The surface this binder covers is a largely hydrophobic stretch of helix, loop and strand, dotted with charged side chains, on a histone family DNA-binding protein from Desulfovibrionaceae.

The target sequence: MSIDTKTFANALRDTMPQCLASMDDAEKVMTVMSTVITNALKNQDTVYFEGIGEWRSELADGRKKVIFTPDRILMDAVNE

The starting binder: SRSRSRFSFRVSPRLKRRLVRLIDAGRPDEAFEELMAEFMRQVARFRREQGRDDAFALALAAIFAQIGRNGTRSDKRQFLDAMLGV

Structure prediction before any mutation:
């Protein structure tokens, strides 16, 4: 079972009740975030989310490989 | 203790009007920075008052930071439009 986009978008709206007037607005924020992360990884920049982890891309054998490393905060919380 | 307290980001009507004016003046980078600064202030206030961070608030802070660091002007404008309903 996985958390879908709509569930996350609703969580965004609950956290920011005076913003994101529609589900479409919340999904647009998700799209902007995805675009920024994708473009950063295309450029082999590191993407760091404090409390979640780090994405980076590596070039190996002519292909880009995306590696996610969980943050210590996330690992500690999951293993409580 | 208020272990069930959750972070909630509040945008005053005054702040919203200011951000919209900046956007209309063709200054979305400045509007983004002001919105992010207010968000970060409220996260810090929650941390001080509750003695902990809210996990979802930290995730949102990371989204702000990544868009600020790596987002184009168009990315920031689209984010602001969605956030402010404009």
């Amino acid at each position: 079972m996985s958390i879908d986009t709509k569930t996350f978008a609703n969580a965004l709206r609950d956290t920011m009740p005076q913003c994101l007037a529609s589900m479409d607005d919340a999904e647009k924020v998700m799209t902007v975030m995805s675009t920024v992360i994708t473009n950063a990884l295309k450029n082999q920049d590191t993407v760091y989310f404090e409390g979640i982890g780090e994405w980076r891309s590596e070039l190996a054998d002519g292909r880009k490989k995306v590696i996610f490393t969980p943050d210590r905060i996330l690992m500690d919380a999951v293993n409580e | 203790s208020r272990s069930r307290s959750r972070f909630s980001f509040r945008v005053s009507p005054r702040l919203k009007r200011r951000l919209v004016r900046l956007i209309d003046a063709g200054r979305p980078d400045e509007a983004f920075e002001e919105l992010m600064a207010e968000f970060m202030r409220q996260v810090a206030r929650f941390r001080r008052e509750q003695g902990r961070d809210d996990a979802f608030a930290l995730a949102l802070a990371a989204i702000f930071a990544q868009i600020g660091r790596n987002g184009t002007r168009s990315d920031k404008r689209q984010f602001l439009d969605a956030m402010l309903g404009v």

All structures and outcomes here are computed, and none has been tested experimentally. Each trial makes paired substitutions in the working design, the best binder so far, so neither substitution can be judged alone. Residues belong to the binder unless marked as the target's.

Would Leu58Met + Ala82Arg outcompete the starting design? In helix 3, Leu58 grazes target Glu50; in helix 4, Ala82 rests on target Asp25.

Result: No, it is predicted to lose. No reliable pose emerges, so the cause is uncertain, though arginine may be too bulky at 82.

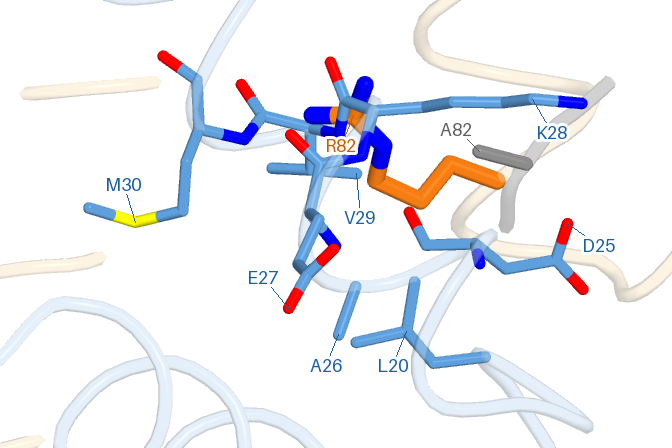
Ala82Arg, overlaid on the earlier pose near target Asp25 and Lys28, with the old side chain gray, the new orange and the target blue. The close-ups each come from a single predicted structure, whose polar contacts are dashed; the discussion ignores those that don't recur across predictions.

What's the binding verdict on Ile67Val + Gln78Phe? Ile67, in helix 3, sits against target Val32 and Val36, while Gln78, in helix 4, skims that same Val32.

Result: Unfavorable, with weaker predicted binding and no dependable pose. Shortening isoleucine may cost hydrophobic packing.

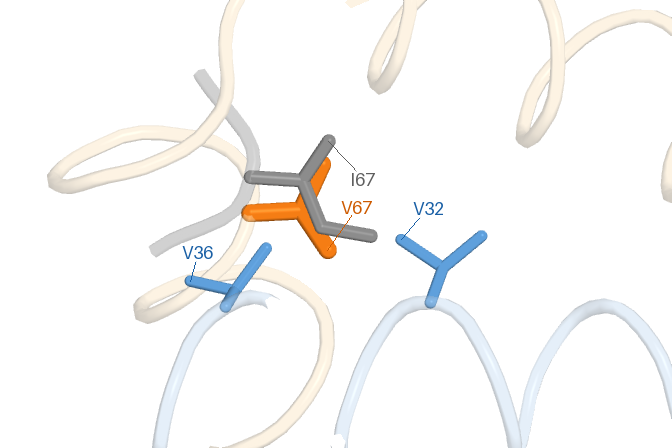
Ile67Val beside target Val32 and Val36.

What does Phe56Arg + Asn70His do to the interaction? Both lie in helix 3: Phe56 covers target Phe8, Ala11, Leu12 and Thr15, and Asn70 brushes target Val36, Ala40 and Asp45.

Result: It tightens the modelled interaction and becomes the working design. Arg56 keeps target Thr15 and forms a salt bridge with target Asp14. His70 settles against the residues asparagine only brushed and hydrogen-bonds to target Thr46's backbone. Either polar link could help.

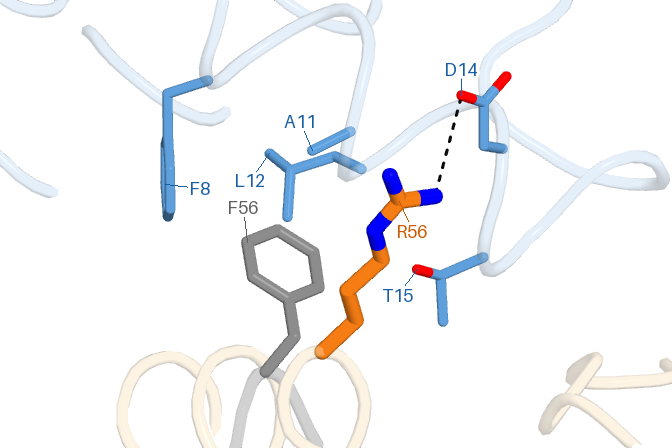
Phe56Arg among target Phe8, Ala11, Leu12, Asp14 and Thr15.

Would Phe7Thr + Ala62Thr outcompete the working design? Phe7, in the opening loop, leans on target Thr15, and Ala62, in helix 3, on target Phe49.

Result: No, it would plausibly lose. Thr62 keeps its partner, but Thr7 hardly reaches target Thr15, suggesting the ring supplied useful packing.

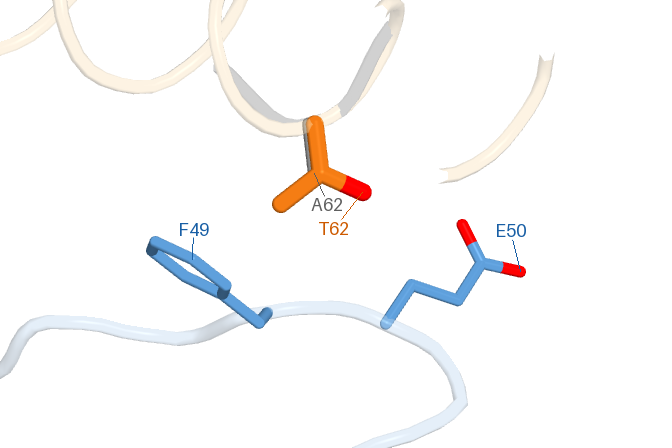
Ala62Thr near target Phe49 and Glu50.

What's the verdict on His70Phe + Ala82Leu? His70 has its packing and backbone hydrogen bond; Ala82 now meets target Asp25 and Lys28.

Result: Unfavorable, as predicted binding weakens. Phe70 loses target Val36 and cannot form the side-chain hydrogen bond. Leu82 adds target Val29, but Met83 leaves target Leu20, perhaps displaced by its larger neighbor.

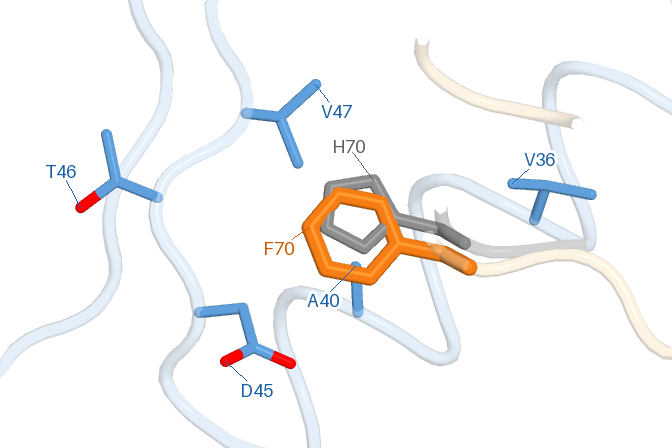
His70Phe near target Val36, Ala40, Asp45 and Thr46.

How does Phe9Ile + Arg56Leu affect the interaction? The loop residue Phe9 shares a backbone hydrogen bond with target Thr15 and touches target Met16 and Cys19. Arg56 pairs with target Asp14.

Result: The predicted interaction loosens greatly, leaving no trustworthy pose. Removing both a ring and a charge may unmoor this end of the interface.

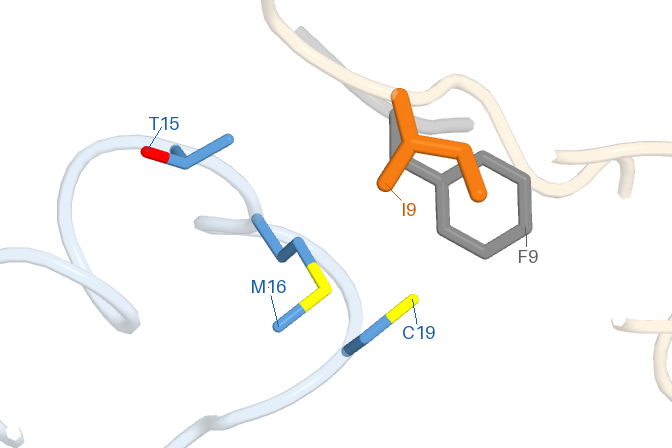
Phe9Ile near target Thr15, Met16 and Cys19.

Would Phe7Ala + Ala62Asp beat the working design? Phe7 still contacts target Thr15, and Ala62 target Phe49.

Result: No, it is expected to lose. Asp62 gains a hydrogen bond to target Glu50's backbone, while Ala7 scarcely meets target Thr15. The lost ring, or an acid placed beside a glutamate, may outweigh that bond.

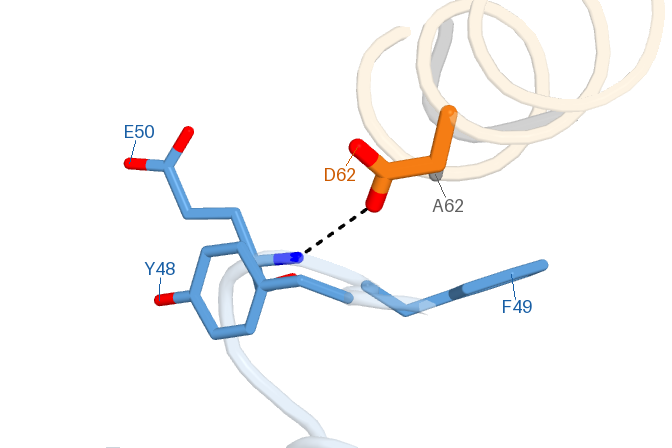
Ala62Asp beside target Tyr48, Phe49 and Glu50.

What's the verdict on His70Asn + Ala82Ile? His70 bonds to target Thr46, and Ala82 lies against target Asp25 and Lys28.

Result: Strongly unfavorable, with much weaker predicted binding and no settled pose. Restoring asparagine probably surrenders histidine's contacts, and branched isoleucine may crowd position 82.

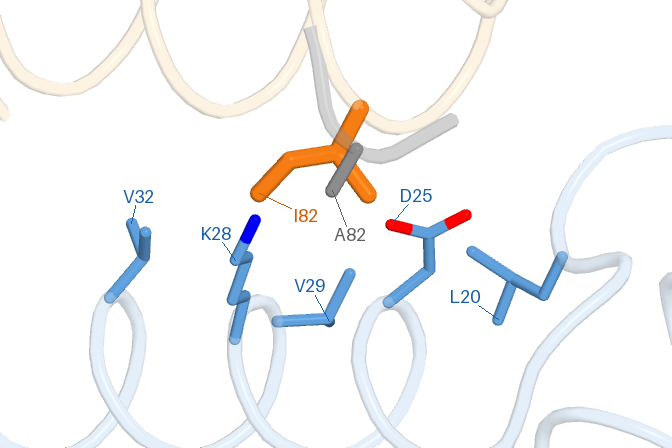
Ala82Ile near target Asp25, Lys28 and Val29.

What does His70Leu + Met83Leu do? His70 spans target Val36, Ala40, Asp45 and Thr46; Met83, in helix 4, nestles against target Met16, Cys19 and Leu20.

Result: Nothing notable; the predicted interaction holds, and the working design stays. Leu70 makes only glancing contact, whereas Leu83 keeps methionine's partners and adds a backbone hydrogen bond with target Leu20. Loss and gain may cancel.

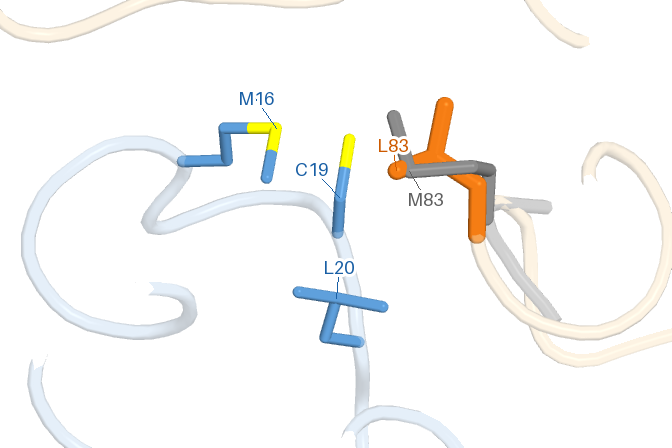
Met83Leu against target Met16, Cys19 and Leu20.

Would Ser8Tyr + Gln78Glu outcompete the working design? Ser8, in the opening loop, grazes target Thr15 and Pro17, and Gln78 grazes target Lys28 and Val32.

Result: Yes, plausibly it would, and both substitutions carry forward. Tyr8 lies across target Asp14, Thr15 and Pro17, while Glu78 remains peripheral. Aromatic rings pack well on proline, making tyrosine the likelier contributor.

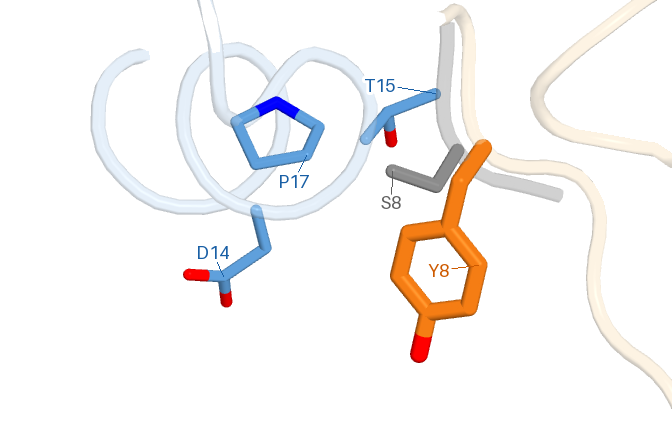
Ser8Tyr beside target Asp14, Thr15 and Pro17.

What's the verdict on Arg56Lys + Glu78Pro? Arg56 now touches and hydrogen-bonds to target Thr15; Glu78 only skims target Lys28 and Val32.

Result: Strongly unfavorable: predicted binding falls sharply, without a credible pose. Proline may disrupt helix 4, and lysine keeps arginine's charge but not its hydrogen-bonding geometry.

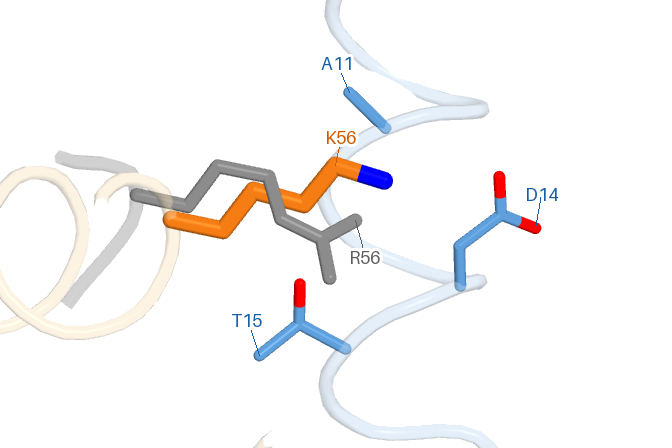
Arg56Lys near target Ala11, Asp14 and Thr15.

How does Phe7Asn + Phe79Leu change the interaction? Phe7 rests on target Thr15, and Phe79, in helix 4, on target Val29.

Result: It loosens considerably in the model, and no pose is convincing. Losing both rings probably weakens separate patches at once.

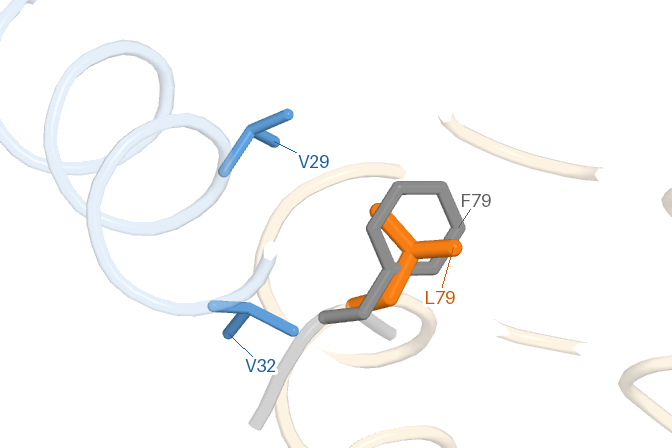
Phe79Leu near target Val29 and Val32.

Would Leu58Arg + Met83Val beat the working design? Leu58 has no consistent partner. Met83 touches target Met16, Cys19 and Leu20, with a backbone hydrogen bond to the last.

Result: Yes, it is predicted to win and becomes the working design. Arg58 lies against target Glu50, where opposite charges may help, although no salt bridge appears. Val83 retains target Cys19 and the backbone bond, so methionine's length seems dispensable.

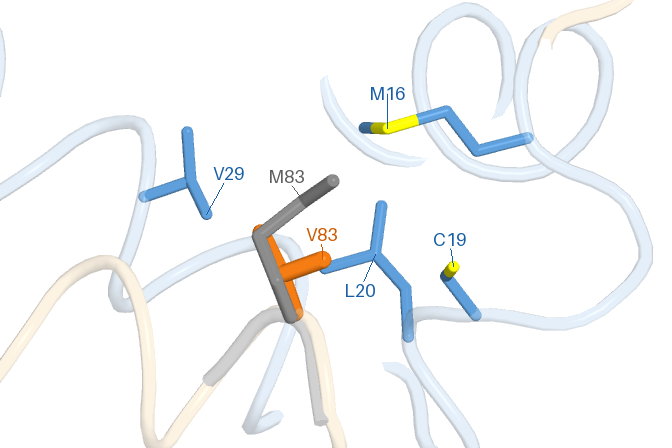
Met83Val near target Met16, Cys19, Leu20 and Val29.

What's the verdict on Phe39Gln + Gly85His? Phe39, in helix 2, makes no lasting target contact; Gly85, in the tail, brushes target Asp25.

Result: Favorable, with stronger predicted binding, so both are kept. His85 rests on target Ala21 and Asp25 and hydrogen-bonds to the aspartate, probably anchoring the tail. Gln39 stays out of contact, so any effect is presumably indirect.

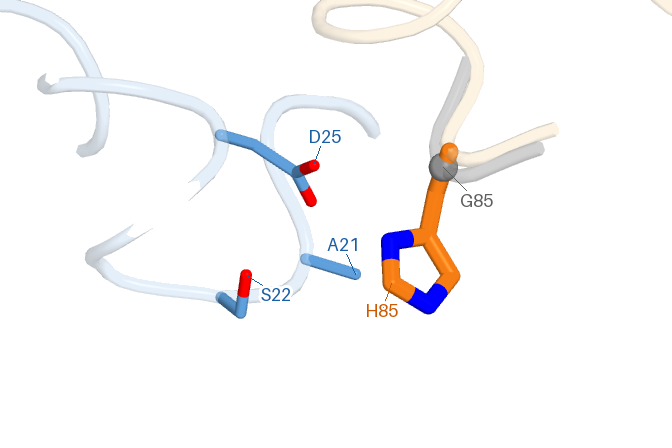
Gly85His beside target Ala21, Ser22 and Asp25.

What does Leu60Gly + Gln66Leu do? Within helix 3, Leu60 contacts target Met16, while Gln66 touches target Val47 and Phe49 and hydrogen-bonds to target Tyr48's backbone.

Result: It greatly loosens the predicted interaction. Leu66 shifts toward target Met33, Val36 and Ile37 and loses the hydrogen bond. Gly60 gives up target Met16, and Phe9 loses its hold on target Thr15 and Met16. Glycine may both leave a cavity and destabilize the helix.

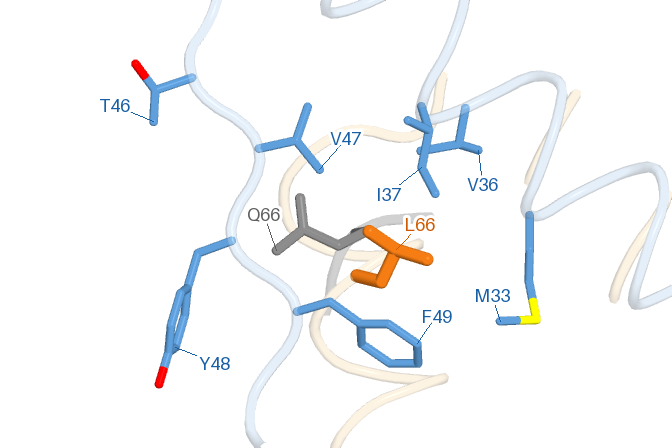
Gln66Leu among target Met33, Val36, Ile37, Tyr48 and Phe49.

Would Ala62Phe + Ala82Lys outcompete the working design? Ala62 meets target Phe49, and Ala82 target Asp25 and Lys28.

Result: No, it would plausibly lose. Phe62 reaches target Met33 and Ile37, and Lys82 forms a salt bridge with target Asp25. Yet Val11 and Gln66 lose their hydrogen bonds to the target, suggesting the added bulk shifts the binder.

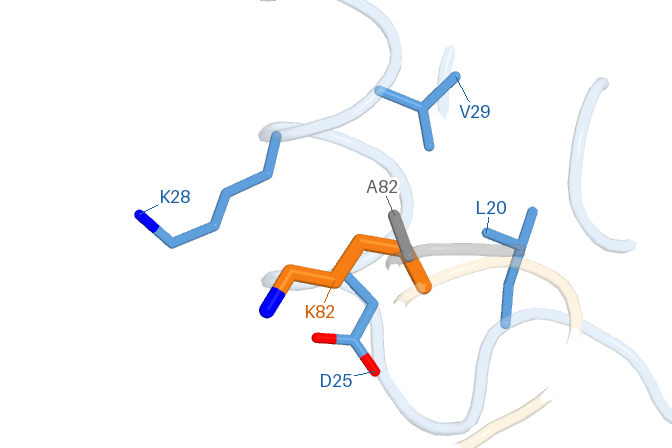
Ala82Lys near target Leu20, Asp25, Lys28 and Val29.

What's the verdict on Phe7Leu + Arg10Lys? In the opening loop, Phe7 touches target Thr15, and Arg10 target Gln18.

Result: Unfavorable, with weaker modelled binding. Neither replacement stays in contact, and Val11 loses its backbone hydrogen bond to target Gln18. The loop's looser grip apparently outweighs a new salt bridge between Arg58 and target Glu50.

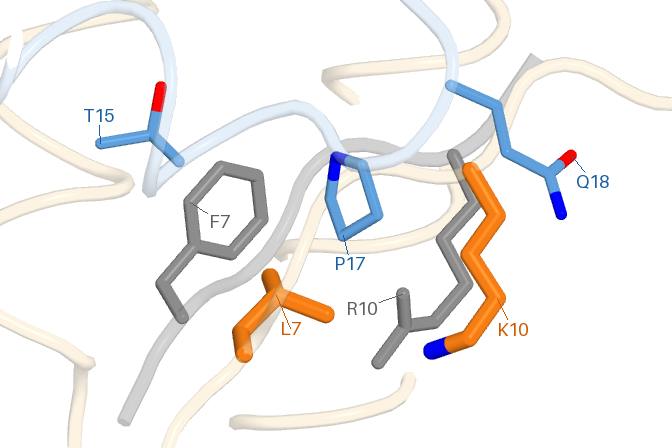
Phe7Leu + Arg10Lys near target Thr15, Pro17 and Gln18.

How does Arg58Tyr + Glu78Asp affect the interaction? Arg58 now lies on target Glu50 and Ile73; Glu78 hardly reaches target Lys28 and Val32.

Result: The predicted interaction loosens. Asp78 forms a salt bridge with target Lys28, but Tyr58 trades arginine's partners for target Gly51. Losing the positive charge beside target Glu50 may cost more than the bridge returns.

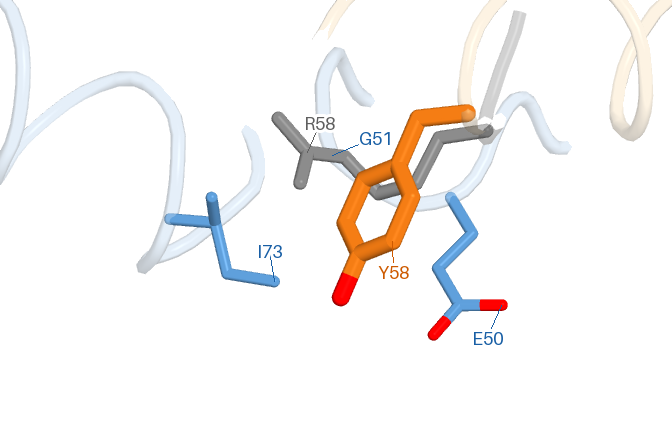
Arg58Tyr near target Glu50, Gly51 and Ile73.

The best design overall carries Ser8Tyr + Phe39Gln + Phe56Arg + Leu58Arg + Asn70His + Gln78Glu + Met83Val + Gly85His. It is predicted to bind far better than the start, with a confidently modelled interface.

Its sequence: SRSRSRFYFRVSPRLKRRLVRLIDAGRPDEAFEELMAEQMRQVARFRREQGRDDARARALAAIFAQIGRHGTRSDKREFLDAVLHV

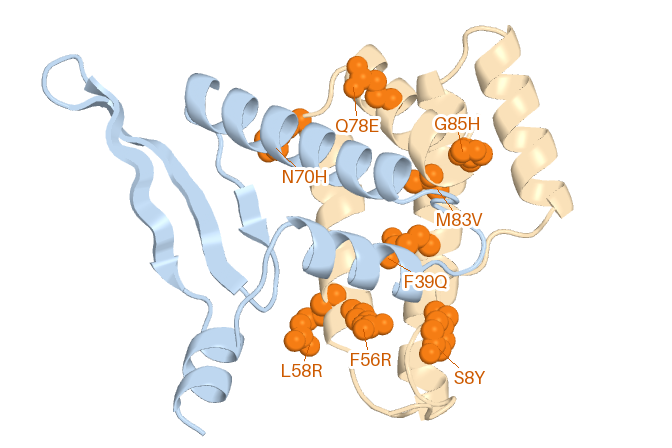
The final complex, with the target pale blue, the binder pale orange and side chains that differ from the start as orange spheres.

For this target, the predictions favor a hydrophobic center: Leu60, Ile63, Ile67 and Phe79 against target Met16, Val29, Val32 and Met33. They favor aromatic rings at 7, 8 and 9 along target Asp14 to Pro17, with backbone hydrogen bonds from Phe9, Val11 and Val83 holding the target's Thr15 to Leu20 stretch.

Around that center, they favor polar side chains that both pack and offer a charge or hydrogen bond: Arg56 near target Asp14 and Thr15, Arg58 beside target Glu50, Gln66 and His70 on the backbone of target Tyr48 and Thr46, and His85 at target Asp25.

With the caution that every substitution came paired, the predictions argue against enlarging Ala62 or Ala82, replacing Phe7, putting glycine or proline into the contacting helices, and buying new contacts at the expense of existing hydrogen bonds to the target.